# A nanobody against a bacterial thiol-disulfide isomerase/thioredoxin

The site on this bacterial thiol-disulfide isomerase/thioredoxin mixes hydrophobic side chains with polar and charged groups across helix, strand and loop. A binder must cover the oily surface without leaving polar groups buried and unpaired. All binding outcomes here, like the structures behind them, are computed rather than measured.

Target sequence: MKIEYFKNDKCNVCKAMLPKIQTIAKNFDIDIEVIDIIENPSYPAQKLVFTVPTVIILDEEFEIKRFARNFSISEVINTIERYLEISKK

Starting nanobody: QVQLQESGGGLVQAGGSLRLSCAASGYTVSYYYNGWYRQAPGKEREFVAAISEDGIILYADSVKGRFTISRDNAKNTVYLQMNSLKPEDTAVYYCAAIRTGYTGVLAYWGQGTQVTVSS

Here is the predicted structure of the unmutated complex.
């Protein structure tokens, strides 16, 4: 499981949220990649990511869920917990 | 009803120029990210350029310095000026209007316009 976190340098909400997303990744022992949509526009644009902050949760290459604009840290946590519970065999 | 109509495609020699237009109806272009994507035969659709509602402009590295995206809010139209065209630019070009919702992406696509660059 991996988190992709999309941001830009002018986004104050992105700066405030990043440490919280990094803590989630650490607590669940999942990888996080931080992507600047201005510096590397092709990958975000290919995924139609133009709004920041955006959080995408993936299982390998498959997108489980994305969050953009108005979302809470709790919603991200709940999605990860639900997916891990369902994926237990 | 959102509709996007591309025009301005055609056949051009390498080094030439074309200007693509995307006429929009059913929405206001300044409320969406407006983009150009292209698809060559046997390839996935790829990003070319975008302009945000706030006027932030993004380009794929392969077209940076050669292509210019612009927007005319009064005409509700988005443009792509393509200069120094190369055979590798040959593709169907699609305009897109993109809006990000809470849990998803809303994207509208035009029908596409063919650009063919001969050597």
């Amino acid at each position: 499981m991996k988190i992709e976190y999309f941001k830009n340098d002018k986004c104050n909400v992105c700066k405030a949220m990043l440490p919280k997303i990094q803590t989630i990744a650490k607590n669940f022992d999942i990888d996080i990649e931080v992507i600047d949509i201005i510096e590397n526009p092709s990958y975000p644009a290919q995924k139609l990511v133009f709004t920041v902050p955006t959080v995408i949760i993936l299982d390998e290459e498959f997108e489980i869920k994305r969050f953009a604009r108005n979302f809470s840290i709790s919603e991200v946590i709940n999605t990860i917990e639900r997916y891990l519970e369902i994926s237990k065999k | 009803q959102v509709q996007l109509q591309e025009s301005g495609g055609g056949l051009v020699q390498a080094g030439g120029s074309l200007r693509l237009s995307c006429a929009a109806s059913g929405y206001t272009v300044s409320y969406y990210y407006n983009g150009w994507y292209r698809q060559a035969p046997g390839k996935e659709r790829e990003f070319v350029a975008a302009i945000s509602e706030d006027g932030i402009i993004l380009y794929a590295d392969s077209v940076k310095g050669r292509f210019t995206i612009s927007r005319d809010n009064a005409k509700n139209t988005v443009y792509l000026q393509m200069n120094s065209l190369k055979p590798e630019d040959t593709a169907v070009y699609y305009c897109a209007a993109i809006r990000t919702g809470y849990t998803g992406v809303l994207a509208y696509w035009g029908q596409g316009t063919q650009v063919t660059v001969s050597s």

Numbering is sequential along each chain and follows no antibody scheme. Edited positions always belong to the binder, and the starting nanobody is the first lead.

Design 1. The edit is Y to F at position 33 in CDR1, where tyrosine rests against target F50 and hydrogen-bonds to its backbone. Once it is made, the binder is predicted to grip about as tightly as the current lead, which stays. Phenylalanine keeps the packing without the bond, suggesting that the hydroxyl adds little.

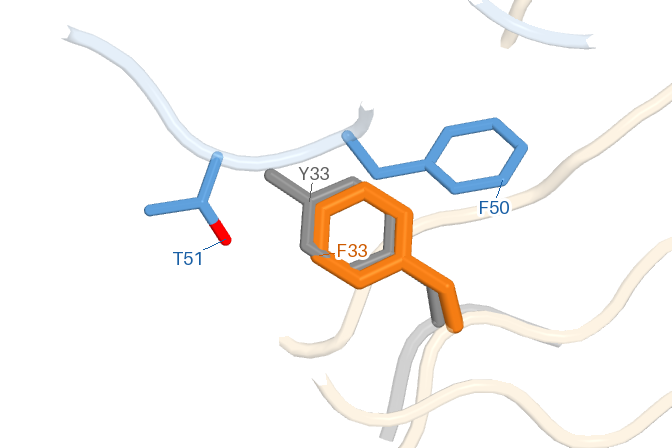
Y to F at position 33 beside target F50 and T51, with the old side chain gray, the new one orange and target residues blue. Throughout, dashed lines are the polar contacts of just the one model drawn; the discussion ignores those that don't recur across predictions.

Design 2. I to V at position 56 shortens a CDR2 side chain that grazes target I38. The variant is modelled as neither stronger nor weaker than the current lead and is set aside. Valine also grazes I38, so the missing carbon probably buries little surface.

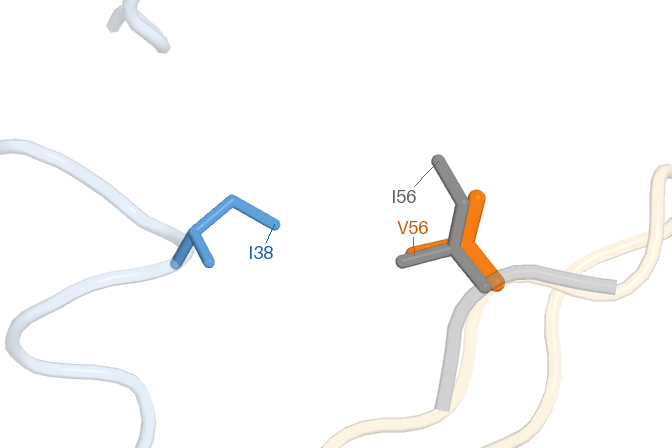
I to V at position 56, with target I38.

Design 3. T to D at position 103 replaces a CDR3 residue with no lasting target contact. With this edit, the target is expected to find the binder an essentially unchanged partner, and threonine stays. Aspartate forms a salt bridge with target K65, which may only repay the cost of drawing both charges away from water.

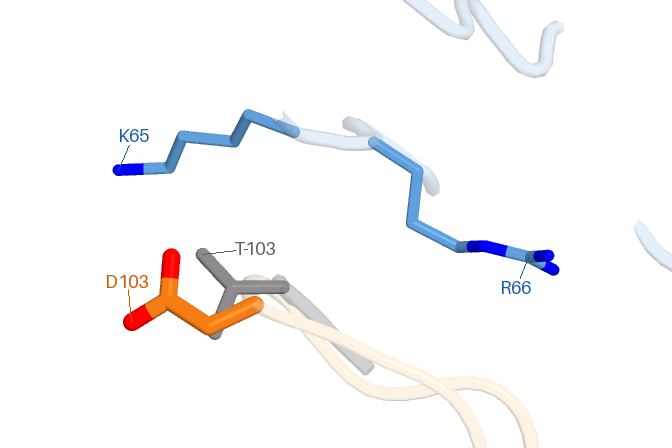
T to D at position 103, with target K65 and R66.

Design 4. Y to F at position 59 alters a CDR2 residue that brushes target P41. Put simply, the binder is predicted to stick much as before, and the current lead stands. Phenylalanine makes the same marginal contact, consistent with a peripheral position.

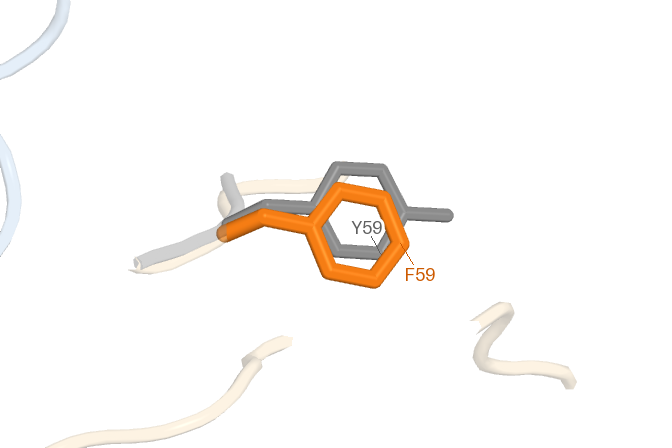
Y to F at position 59, with no target residue near enough to draw.

Design 5. S to L at position 52 enlarges a CDR2 residue that has no stable hold on the target. The predicted result is an improvement, and this becomes the current lead. Leucine settles against target F50, while binder Y33 gives up its hydrogen bond to that residue's backbone and gains one to target R69. Better burial of the F50 ring is the likely benefit.

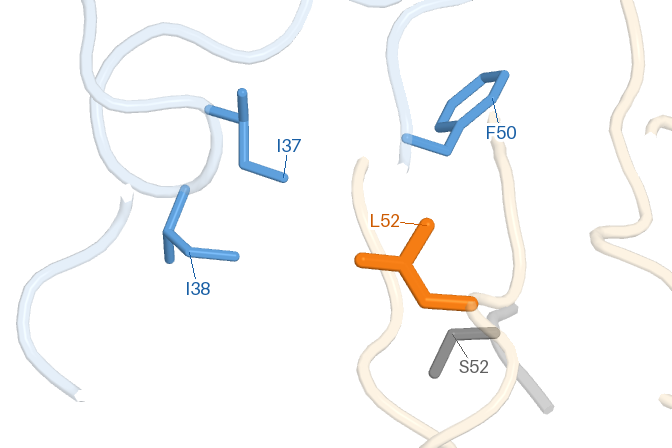
S to L at position 52, with target I37, I38 and F50.

Design 6. Y to W at position 33 comes with Y to W at position 59. Binder Y33 lies against target F50 and hydrogen-bonds to target T51 and R69, while binder Y59 skims target P41. Once both edits are made, the predicted grip is looser than the current lead's, and neither is kept. Binder W33 meets target F50 and bonds to its backbone instead, and binder W59 remains marginal. Binder T100 gains contact with target A68 but loses its hydrogen bond to target T51. The bulky indole at 33 may disturb its surroundings, although this pair cannot assign blame.

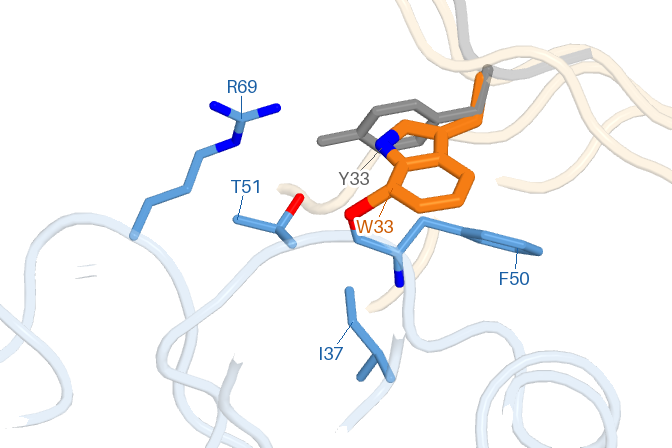
Y to W at position 33, with target I37, F50, T51 and R69.

Design 7. Y to W at position 59 now appears alone, replacing the tyrosine that skims target P41. The variant is computed to bind about as well as the current lead, which remains. Tryptophan hardly reaches P41, and binder Y33 loses its bond to target R69 at no evident cost. This points to position 33 as the likely source of the preceding loss.

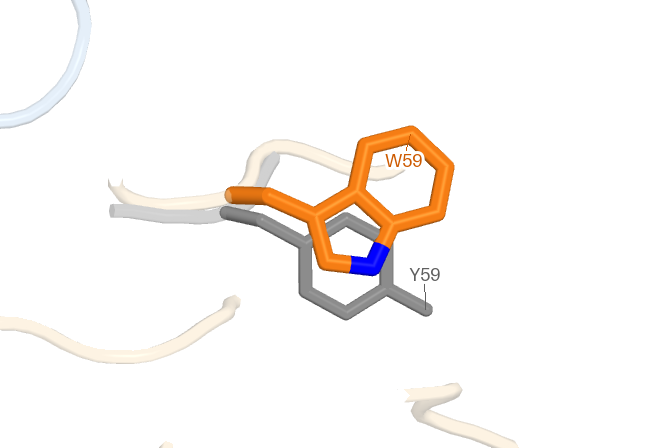
Y to W at position 59, with no target residue within drawing range.

Design 8. E to D at position 53 in CDR2 accompanies T to Q at position 100 in CDR3. The glutamate forms a salt bridge with target R69, and the threonine touches and hydrogen-bonds to target T51. With both edits, the target is expected to find a tighter partner, which becomes the current lead. Aspartate makes no persistent contact, while glutamine loses the hydrogen bond but spans target T51 and A68. Its longer reach may outweigh the lost polar interactions, but neither edit is isolated.

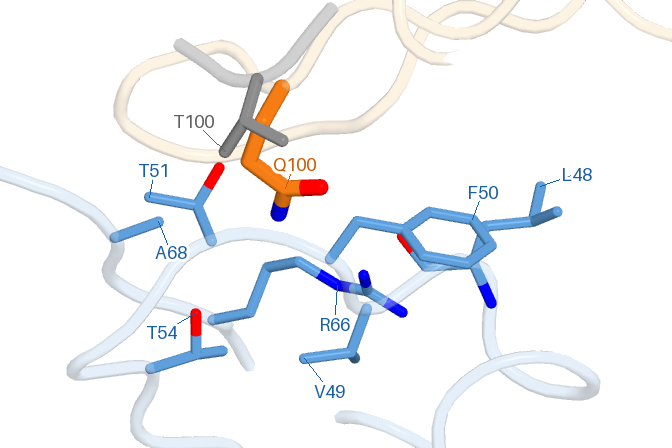
T to Q at position 100, with target residues including F50, T51 and A68.

Design 9. Y to F at position 33 returns, with the tyrosine now against target F50 and hydrogen-bonded to target T51. In short, the modelled binder sticks about as before, and the edit is dropped. Phenylalanine retains only the F50 contact, and binder T103 picks up target F67. Again the hydroxyl seems dispensable.

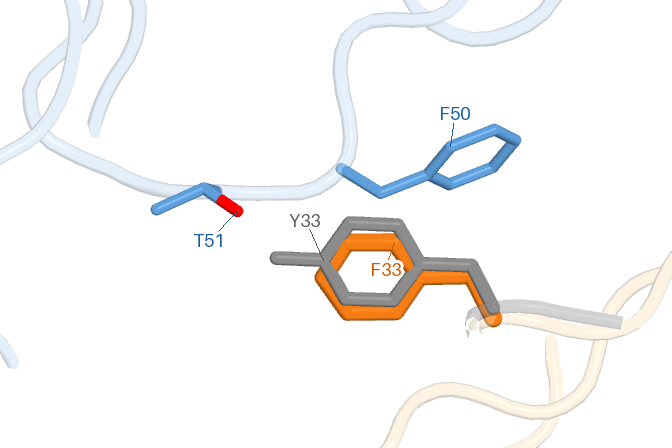
Y to F at position 33, with target F50 and T51.

Design 10. Q to F at position 100 replaces the glutamine lying across target T51 and A68. The prediction is a setback, so the current lead holds. Phenylalanine meets the same residues and binder Y33 gains packing against target T51, but binder L58 parts from target F50. A rigid ring may shift the binder enough to loosen that distant contact.

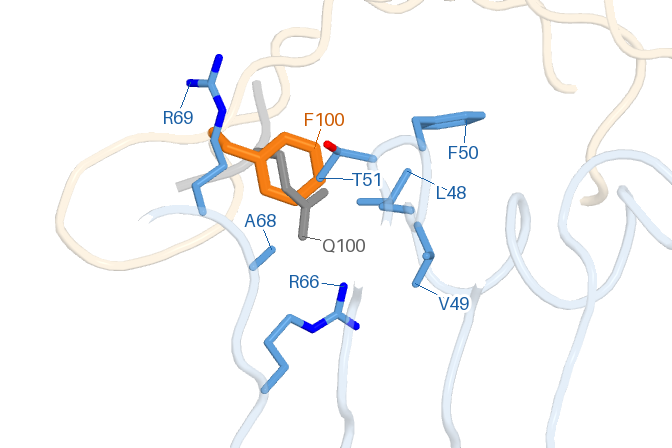
Q to F at position 100, with target residues including F50, T51 and A68.

Design 11. L to V at position 52 joins Q to L at position 100. The old leucine touches target F50, and the glutamine touches target T51 and A68. Once these edits are made, the binder is predicted to grip more loosely than the current lead, and both are discarded. Valine still reaches F50 and the new leucine adds target R69, yet binder L58 again loses target F50. Either edit could impair the fit around that ring.

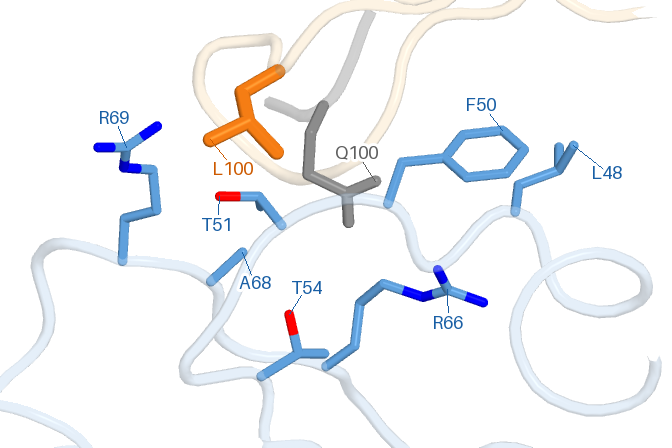
Q to L at position 100, with target residues including T51, A68 and R69.

Design 12. Y to N at position 33 removes the aromatic side chain that contacts target F50 and hydrogen-bonds to target T51. Built from the current lead, this variant is the stronger predicted binder and takes its place. Asparagine keeps the F50 contact without the bond. No new contact explains the gain, though a smaller polar residue may relieve crowding.

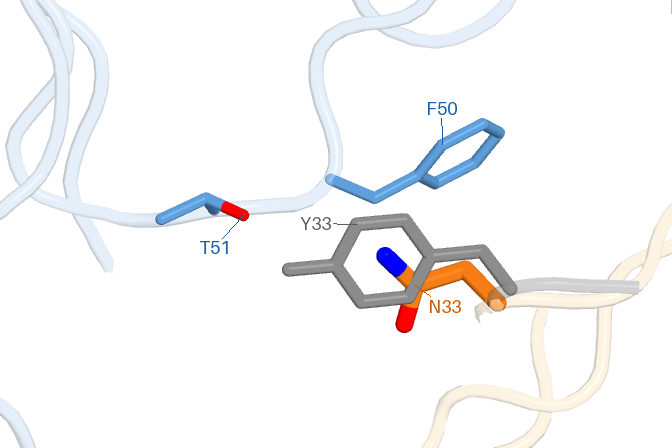
Y to N at position 33, with target F50 and T51.

Design 13. I to L at position 98 moves a branch in the CDR3 side chain seated against target L48 and F50. The target is expected to find this a looser partner, so isoleucine stays. Leucine keeps both contacts, while binder Y37 gains target L48 and binder Q100 gains target T51. These contacts do not explain the loss, but branching near the backbone may matter.

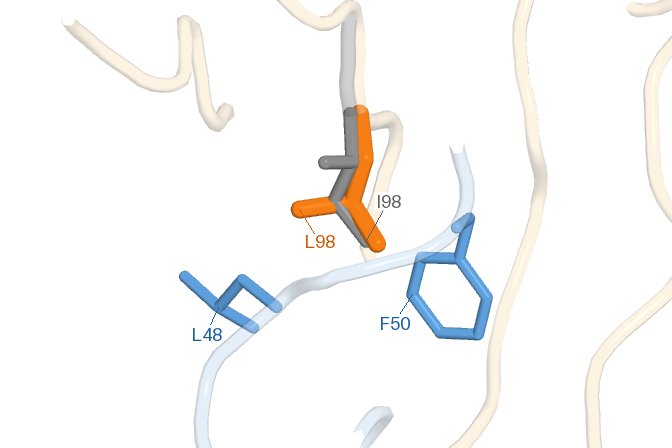
I to L at position 98, with target L48 and F50.

Design 14. I to V at position 98 trims the same isoleucine beside target L48 and F50. Put simply, the binder is predicted to stick about as well as the current lead, which is retained. Valine keeps both contacts and shares isoleucine's beta branch, supporting the idea that shape matters here.

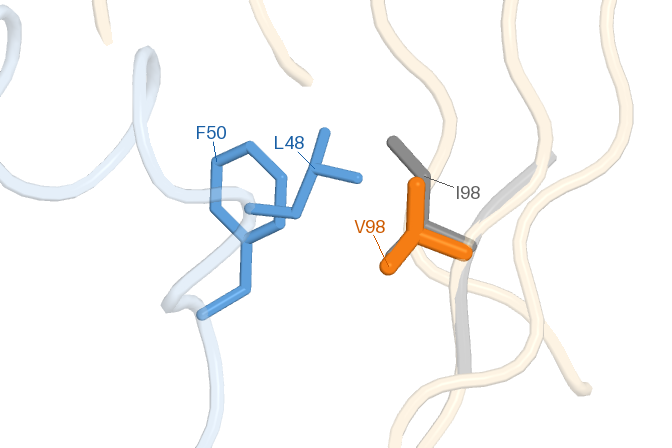
I to V at position 98, with target L48 and F50.

Design 15. L to Y at position 52 and Q to Y at position 100 replace residues touching target F50 and A68, respectively. The predicted result is a large setback, and both edits are rejected. The binder cannot be placed reliably, so its contacts are unknown. One or both rings may be too bulky.

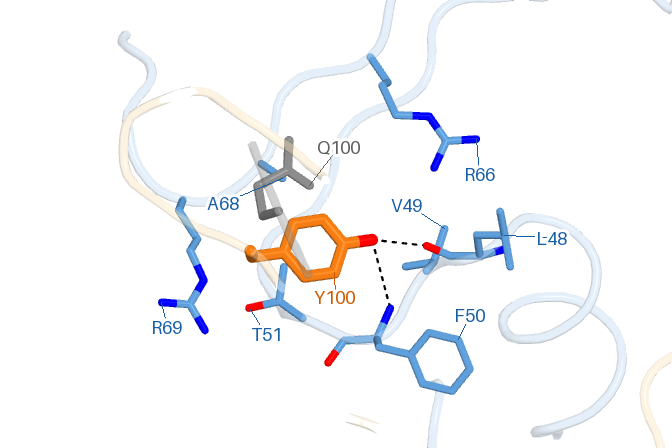
Q to Y at position 100, with target residues including F50, T51 and A68.

Design 16. N to Y at position 33 is paired with I to F at position 98. Both old residues contact target F50, and the isoleucine also meets target L48. Once the edits are made, the predicted grip is far looser than the current lead's, and neither is adopted. The new rings keep those contacts and tyrosine bonds to target T51, but binder L58 loses target F50 and binder W109 loses target L48. Restoring tyrosine probably explains part of the loss, and phenylalanine may wedge the surfaces apart.

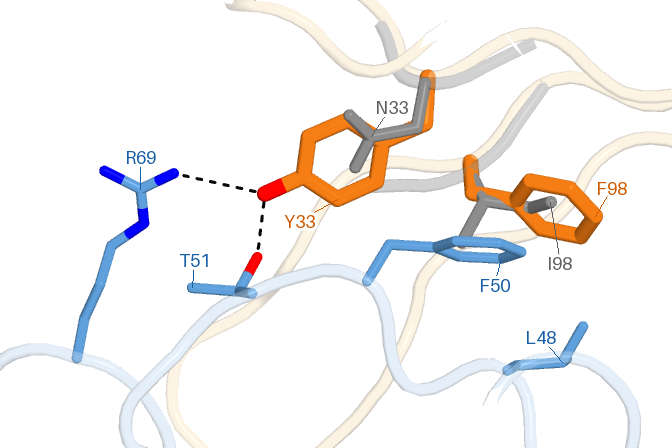
N to Y at position 33 and I to F at position 98, with target L48, F50, T51 and R69.

Design 12 is the best overall and is predicted to bind far better than the starting nanobody. It carries Y to N at position 33, S to L at position 52, E to D at position 53 and T to Q at position 100.

Final nanobody: QVQLQESGGGLVQAGGSLRLSCAASGYTVSYYNNGWYRQAPGKEREFVAAILDDGIILYADSVKGRFTISRDNAKNTVYLQMNSLKPEDTAVYYCAAIRQGYTGVLAYWGQGTQVTVSS

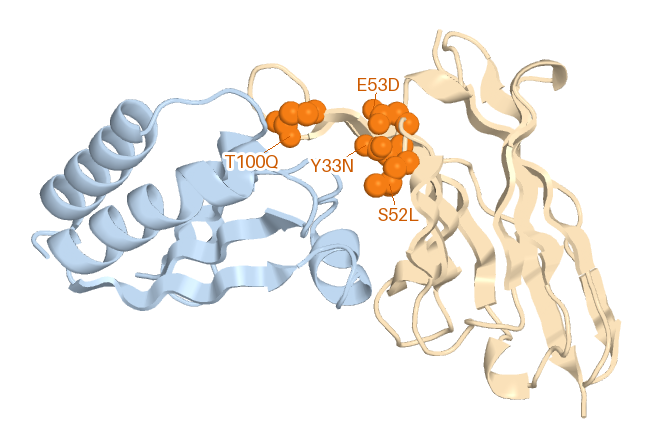
The final complex, with the target pale blue, the binder pale orange and the edited side chains as orange spheres.

The predictions favor a close, uncrowded fit around target F50 and L48. In the confidently modelled final interface, binder N33, A50, L52, L58 and I98 surround F50, while binder I98, V105 and W109 cover L48. Binder I56 and L58 meet target I38. The binder's framework residues Y37, R45 and F47, never edited, hold the target helix through aromatic packing and hydrogen bonds involving backbone atoms.

The favored binder side chains are a small polar asparagine at 33, an aliphatic leucine at 52, a beta-branched isoleucine or valine at 98, and a flexible glutamine at 100, introduced together with aspartate at 53. The edits tried at 56, 59 and 103 offer little, even when they add a salt bridge. The predictions argue against leucine at 98, phenylalanine at 100 and probably tryptophan at 33. On the weaker evidence of paired edits, they also disfavor aromatic rings at 52 and 98. Separation of binder L58 from target F50 is a recurring sign of weaker predicted binding.